# Minibinder swaps against a FeoA-like domain

The target was the ferrous iron transporter FeoA-like domain-containing protein.

Target sequence: MFITEMKEGQGGTIVSVLGGRMAVKRLADLGLTPGTQFKVLRKIRPYGPIEIEARGSNIVLGRGIALKIQIETK

Starting binder sequence: SIKKEFRRLVLSFGDLLDFFRRLVKKGIKFSEELKKKYKKAENMIKNLPPSKESIKKLKKEQKEFFDLFAKEMNSQ

Folding the sequences together gives this model.
Amino acid sequence: MFITEMKEGQGGTIVSVLGGRMAVKRLADLGLTPGTQFKVLRKIRPYGPIEIEARGSNIVLGRGIALKIQIETK
Amino acid sequence: SIKKEFRRLVLSFGDLLDFFRRLVKKGIKFSEELKKKYKKAENMIKNLPPSKESIKKLKKEQKEFFDLFAKEMNSQ
Repeated sequence: MFITEMKEGQGGTIVSVLGGRMAVKRLADLGLTPGTQFKVLRKIRPYGPIEIEARGSNIVLGRGIALKIQIETK
Repeated sequence: SIKKEFRRLVLSFGDLLDFFRRLVKKGIKFSEELKKKYKKAENMIKNLPPSKESIKKLKKEQKEFFDLFAKEMNSQ
């Protein structure tokens, strides 16, 4: 399941990052790695950025990088 | 810690601003209030030092921008 398929208020855990080294580095710079727990706060529709809460911070993810995040729902 | 948190916030807010900029280039219309917030945010990212106070200001501005942007997108 991808983070872009989640609804506002839903929580999950990052399982893997697709898209190779650049995507992994970008997400790591944001503090997002496999095992990171998060909650979806807000989504800009249609197909816009997704705001999540992770590691005590609010993080905005562009759609392009968000499509590369595989998650497990709680 | 402060330096890393500041960078994360700049990257996060930057992604949001990039998306907004793309929609404007495609001709989508937004309020003058949102356009002013975009310009303010862009200036803050360019000029604010990595400090606790800057992080506070950027967090507030990101939230306000996101809220208004999402509201205007819902009205499109």

All structures and binding outcomes described here were computed, not measured.

## R7A and F66W

The R7A/F66W mutant underperformed the starting design in silico. On the binder, R7 in helix 1 had only grazed target D29, whereas F66 in helix 3 had nestled against target R42, K43, I44, E51 and V60. The mutant could not be placed reliably on the target. The larger indole may have fitted poorly, though neither swap was tested alone.

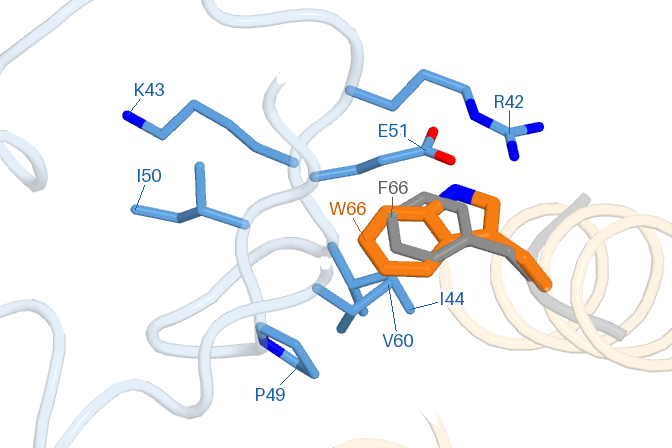
F66W near target R42, I44, E51 and V60, with the old side chain gray, the new one orange and target residues blue. Dashes in these pictures mark polar contacts in a single prediction; the text goes by what most predictions agree on, which may be fewer bonds.

## K63D

K63D produced a large predicted gain and became the current lead. The helix 3 lysine had found no lasting partner, but the aspartate formed a salt bridge with target R42. Reversing the charge probably turned repulsion from that arginine into attraction, enough to outweigh the nearby negative charge of target E51.

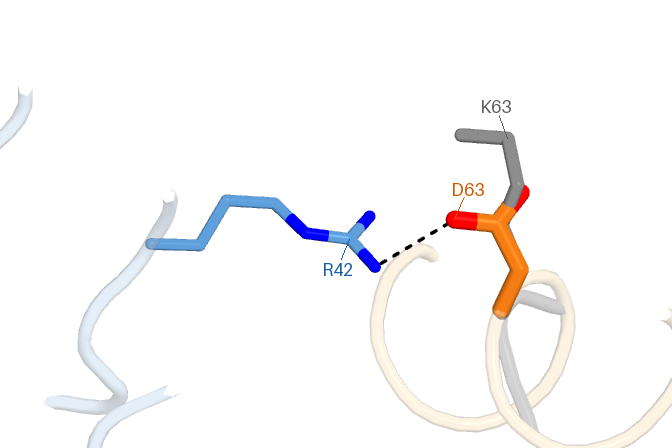
K63D beside target R42.

## D15Q and D67T

Together, D15Q and D67T were predicted to stabilize the complex, and both were carried forward. In helix 1, Q15 gave up the aspartate's salt bridge to target R26, kept its hydrogen bond to the target's G62 backbone and added contact with target V60 and L61. In helix 3, T67 replaced a salt bridge to target R42 with a hydrogen bond. With binder D63 already pairing with R42, a second acid may have been dispensable.

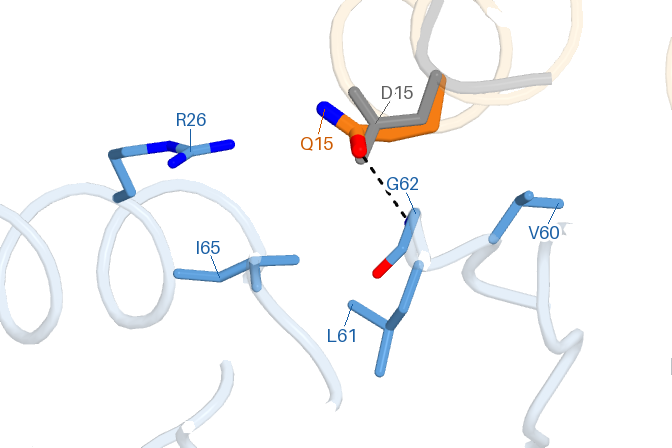
D15Q near target R26, V60, L61 and G62.

## L23F

L23F scored far below the current lead and was dropped. The helix 1 leucine had made no sustained contact, and the phenylalanine merely brushed target I44, P46 and G48. Meanwhile, binder Q15 stopped resting against target L61 and G62. The ring may have shifted the helix while burying little surface itself.

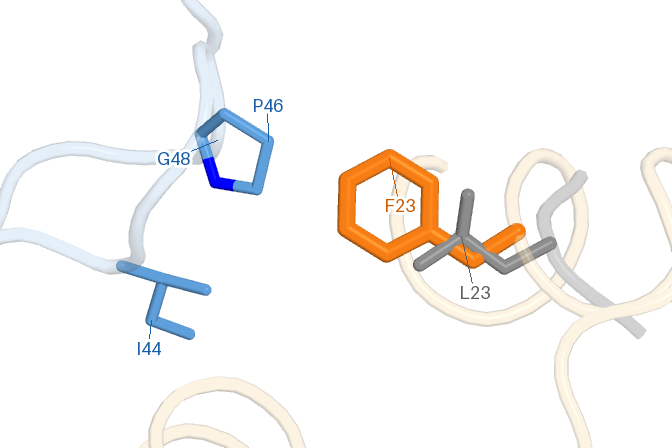
L23F near target I44, P46 and G48.

## E5N and F19L

Combining E5N with F19L was predicted to be strongly deleterious. Both sat in helix 1, where N5 lost the glutamate's faint contact with target S57, and L19 reached only target P49 where the ring had also covered G48. Binder Q15 and F66 lost some packing too. These changes could not be assigned to either swap, and the lead stood.

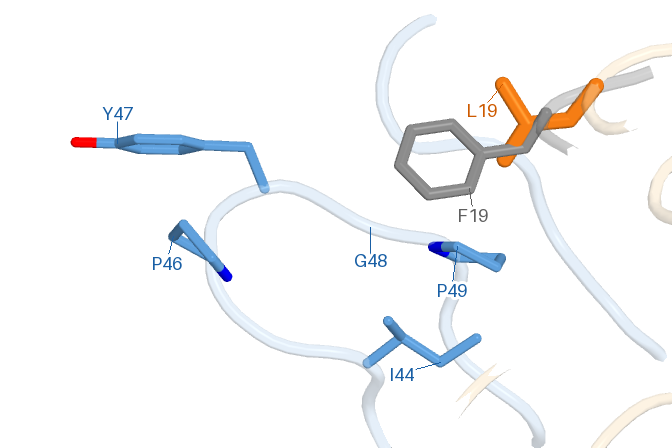
F19L beside the target's I44 and P46–P49 stretch.

## L16F and F66Y

The L16F/F66Y mutant fell far below the current lead in silico and was discarded. Binder L16, in helix 1, had lain against target P49 and V60, with F66 meeting V60 from helix 3. No dependable binding arrangement emerged for the mutant. Enlarging both side chains may have crowded their shared patch.

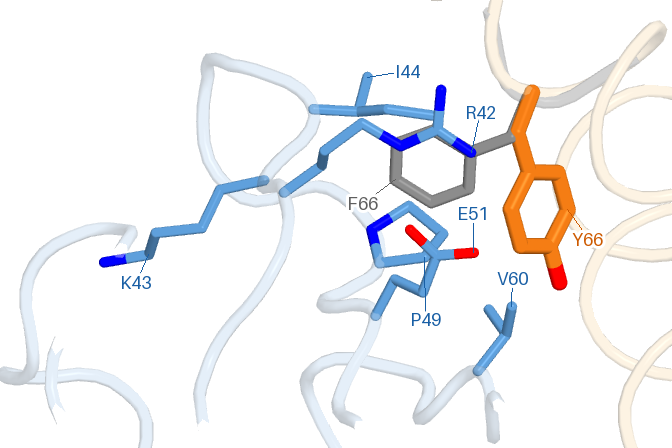
F66Y, laid onto the earlier design's pose, near target R42, I44, E51 and V60.

## Q15V and M73Y

A large predicted loss followed Q15V with M73Y, so neither was kept. Binder V15 touched target P49 and V60, but its nonpolar side chain could not supply the glutamine's hydrogen bond to target G62. In helix 3, Y73 retained the methionine's contact with target I44 and added R45. New hydrogen bonds from binder R8 and N74 to the target backbone apparently did not compensate.

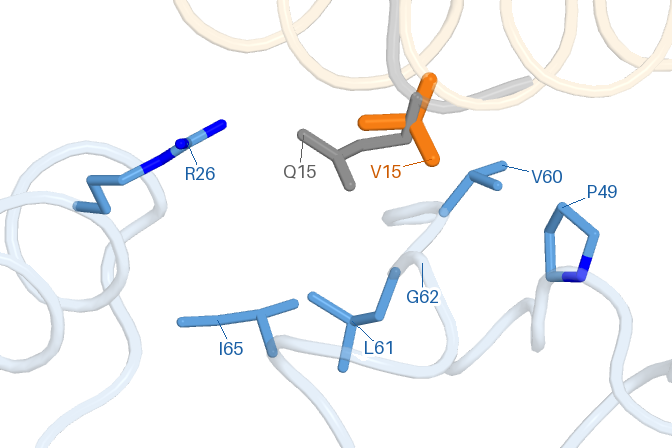
Q15V near target P49, V60, L61 and G62.

## L9R and A70L

L9R with A70L outperformed the current lead in silico and replaced it. In helix 1, L9 had lacked a stable partner, whereas R9 hydrogen-bonded to target S57 and the backbone of N58. In helix 3, A70 had scarcely reached target I44, but L70 settled against both I44 and R42. Either longer side chain could have driven the gain, which came despite some lost packing at binder S12, L16 and F66.

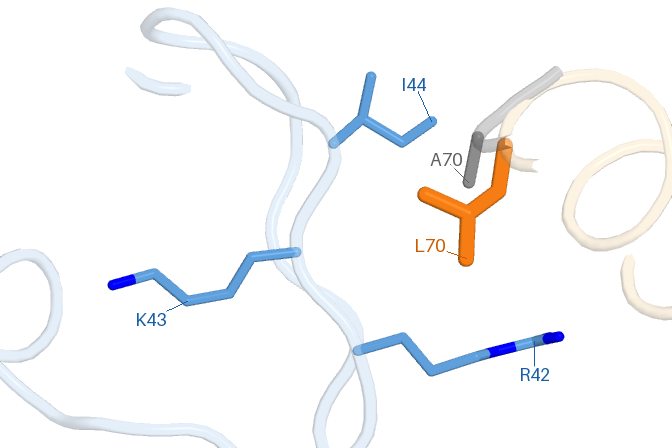
A70L beside target R42, K43 and I44.

## F13L and L23F

The F13L/L23F mutant was predicted to destabilize the complex and was set aside. Binder position 13, in helix 1, stayed clear of the target with either residue, and F23 again only skimmed target I44, P46 and G48. The result agreed with the earlier L23F loss, although the contacts offered no clear cause.

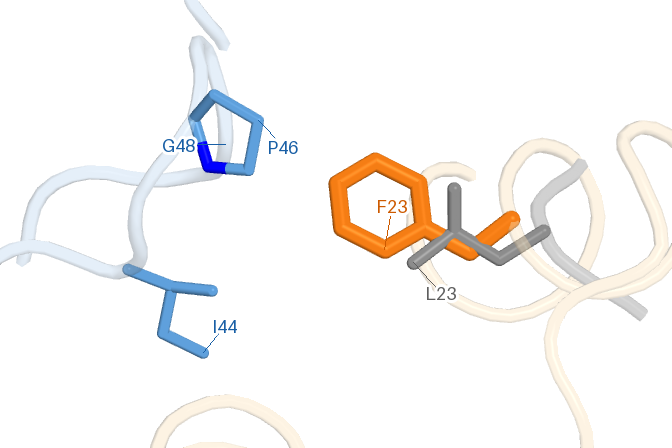
L23F near target I44, P46 and G48.

## F19E and K26M

F19E with K26M was predicted to be neutral, leaving the lead unchanged. Binder F19 had covered target Y47, G48 and P49. The glutamate kept P49, touched target G62 and hydrogen-bonded to the backbone of target R63, possibly offsetting the lost ring. Binder position 26, in helix 1, engaged the target neither before nor after.

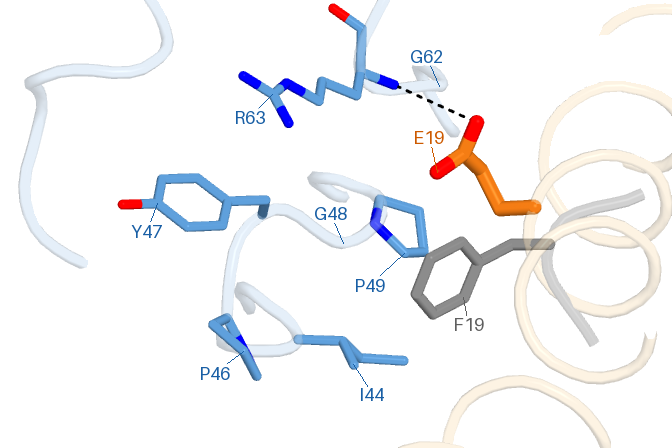
F19E near target Y47, G48, P49, G62 and R63.

## S12W

S12W scored below the current lead and was not retained. The helix 1 serine had hydrogen-bonded to the backbone of target V60. Tryptophan instead bonded to the backbone of target L30 and lay against L30, S57 and I59, while binder R9 lost its hydrogen bonds and R8 left target I59. The bulky ring seemed to win contacts at its neighbours' expense.

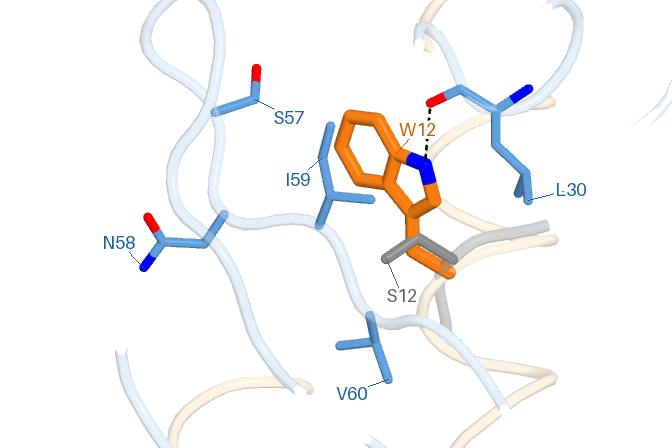
S12W among target L30, S57, N58, I59 and V60.

## R7P and F66Y

R7P with F66Y was predicted to destabilize the complex severely, and the lead held. In the lead, binder R7 formed a salt bridge with target D29, and F66 sat against target R42, I44, E51 and V60. The mutant's placement was too uncertain to read contacts from. Proline removed the charge and may have distorted helix 1, but the tyrosine was also suspect.

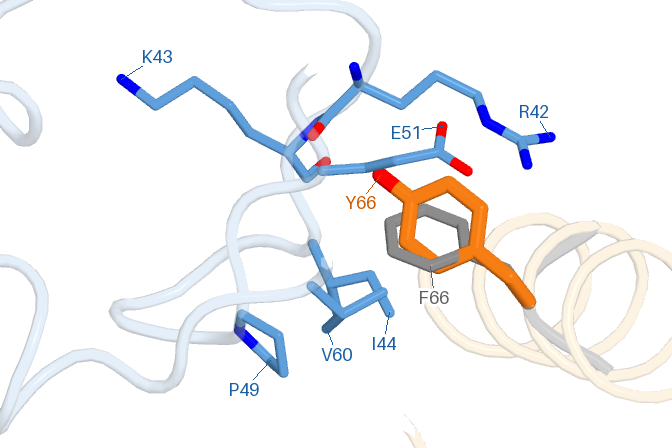
F66Y, overlaid on the earlier design's pose, near target R42, I44, E51 and V60.

## F19I and Q62M

The F19I/Q62M mutant underperformed by a wide margin in silico and was dropped. Binder I19 touched target P49 and G62, leaving Y47 and G48. In helix 3, M62 stayed against target V60 but lost the glutamine's hydrogen bond to the target's N58 backbone, which binder R9 also released. Leaving that backbone without polar partners may have been costly.

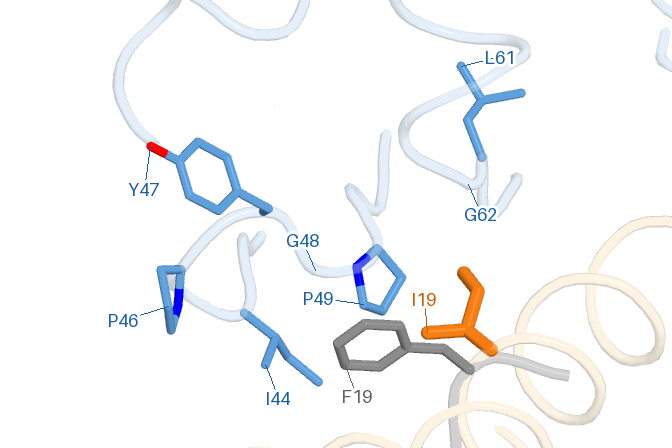
F19I near target Y47, G48, P49 and G62.

## F19E

On its own, F19E scored level with the current lead and was not adopted. The glutamate again traded target Y47 and G48 for contact with target G62 and a hydrogen bond to the target's R63 backbone. Binder L16 also regained target P49 and V60. An aromatic ring therefore appeared unnecessary here, given compensating contacts.

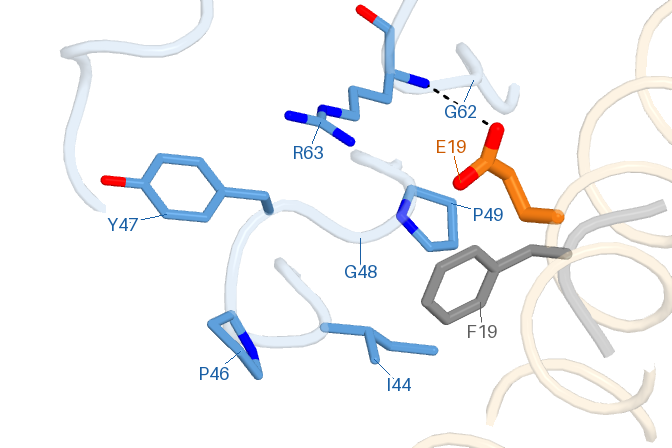
F19E beside target Y47, G48, P49, G62 and R63.

## K46A

K46A brought no appreciable predicted change, and the lead kept its lysine. This binder position lay in helix 2, where neither side chain engaged the target.

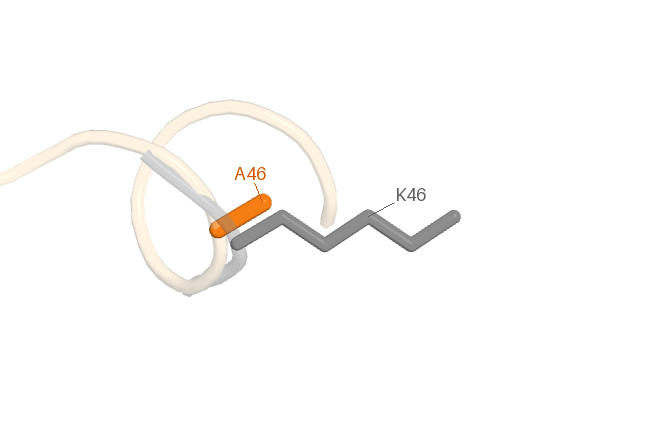
K46A, with no target residue close enough to be drawn.

## Q15T and F66Y

Pairing Q15T with F66Y gave a large predicted loss, and both were discarded. Binder T15 still touched target V60 and L61 but lost the hydrogen bond to G62, perhaps being too short. Binder Y66 kept the phenylalanine's packing and added hydrogen bonds to the backbone of target R42 and P49. Those bonds did not rescue the mutant, and accommodating the hydroxyl may have carried its own cost.

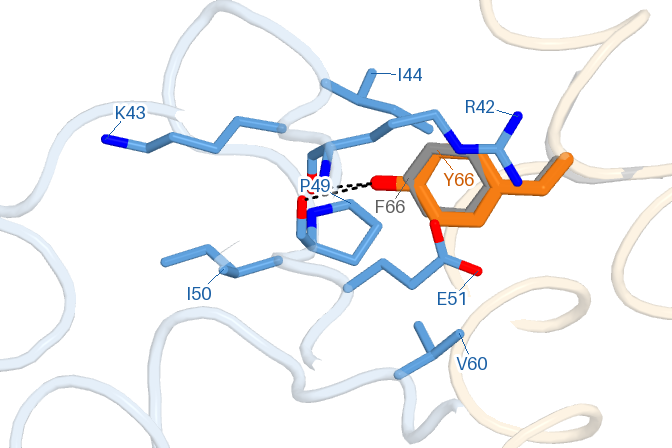
F66Y among target R42, I44, P49, E51 and V60.

## K56E

The charge reversal K56E was predicted to be neutral and was not carried forward. It lay in helix 3, like K63D, but neither residue had a persistent target partner here, which probably explained the indifference.

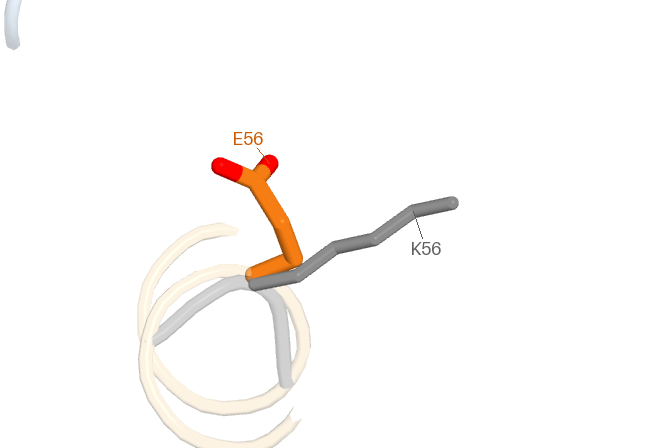
K56E, with no target residue near enough to appear.

## F19Y and Q62Y

F19Y with Q62Y scored far below the current lead, which stayed in place. Binder Y19 kept target G48 and P49, exchanged Y47 for I44 and hydrogen-bonded to the target's P46 backbone. Binder Y62 bonded to target E51 instead of the N58 backbone, and binder R9 lost its bonds to target S57 and N58. As with Q62M, disruption around N58 was a plausible cause, though unproven.

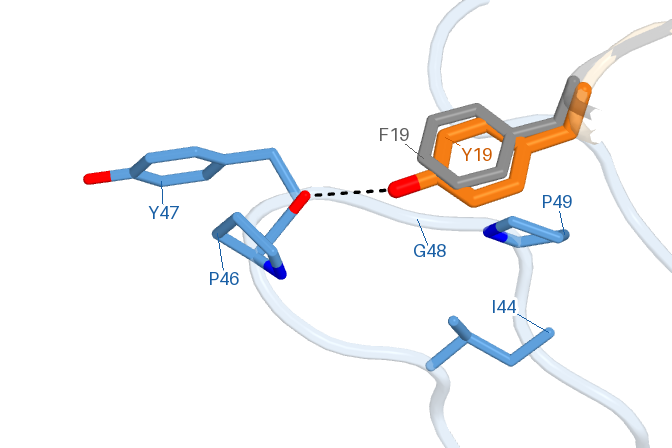
F19Y beside the target's I44 and P46–P49 stretch.

## What the target wants from a binder

The best design carried L9R, D15Q, K63D, D67T and A70L. It far outperformed the starting design in silico, with a confidently modelled interface.

Final binder sequence: SIKKEFRRRVLSFGQLLDFFRRLVKKGIKFSEELKKKYKKAENMIKNLPPSKESIKKLKKEQDEFFTLFLKEMNSQ

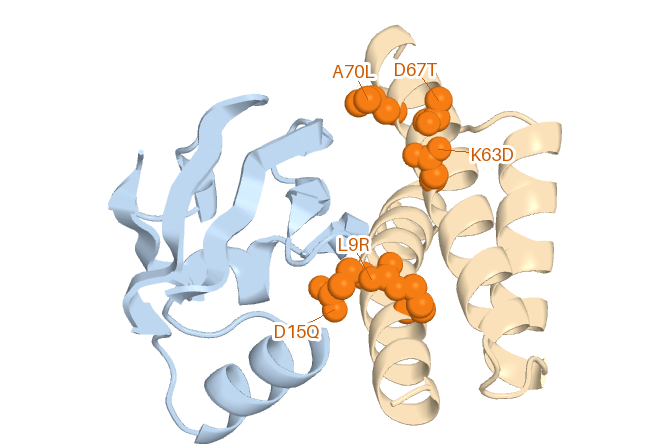
The whole final complex, with the target pale blue, the binder pale orange and side chains that differ from the start as orange spheres.

On binder helix 3, the predictions favored an acid at position 63 facing target R42, the only swap to give a gain by itself. T67 offered the same arginine a neutral partner. Hydrophobic F66, F69, L70 and M73 surrounded target I44, with F66 also reaching V60. Every mutant with tyrosine or tryptophan at position 66 scored lower, though each carried a second swap.

The predictions also favored polar side chains able to reach the target's backbone: binder R9 and Q62 for N58, a small S12 for V60, and Q15 for G62. Nearby, binder R7 paired with target D29, while R8 and L11 lay against target L30. Binder position 19, over target P49, accepted phenylalanine or glutamate about equally.

The predictions argued against bulky rings at binder positions 12 and 23. Less certainly, because these swaps came in pairs, they disfavored short branched residues at 15 and replacing Q62. Charge changes away from the interface, at binder positions 46 and 56, offered no predicted benefit.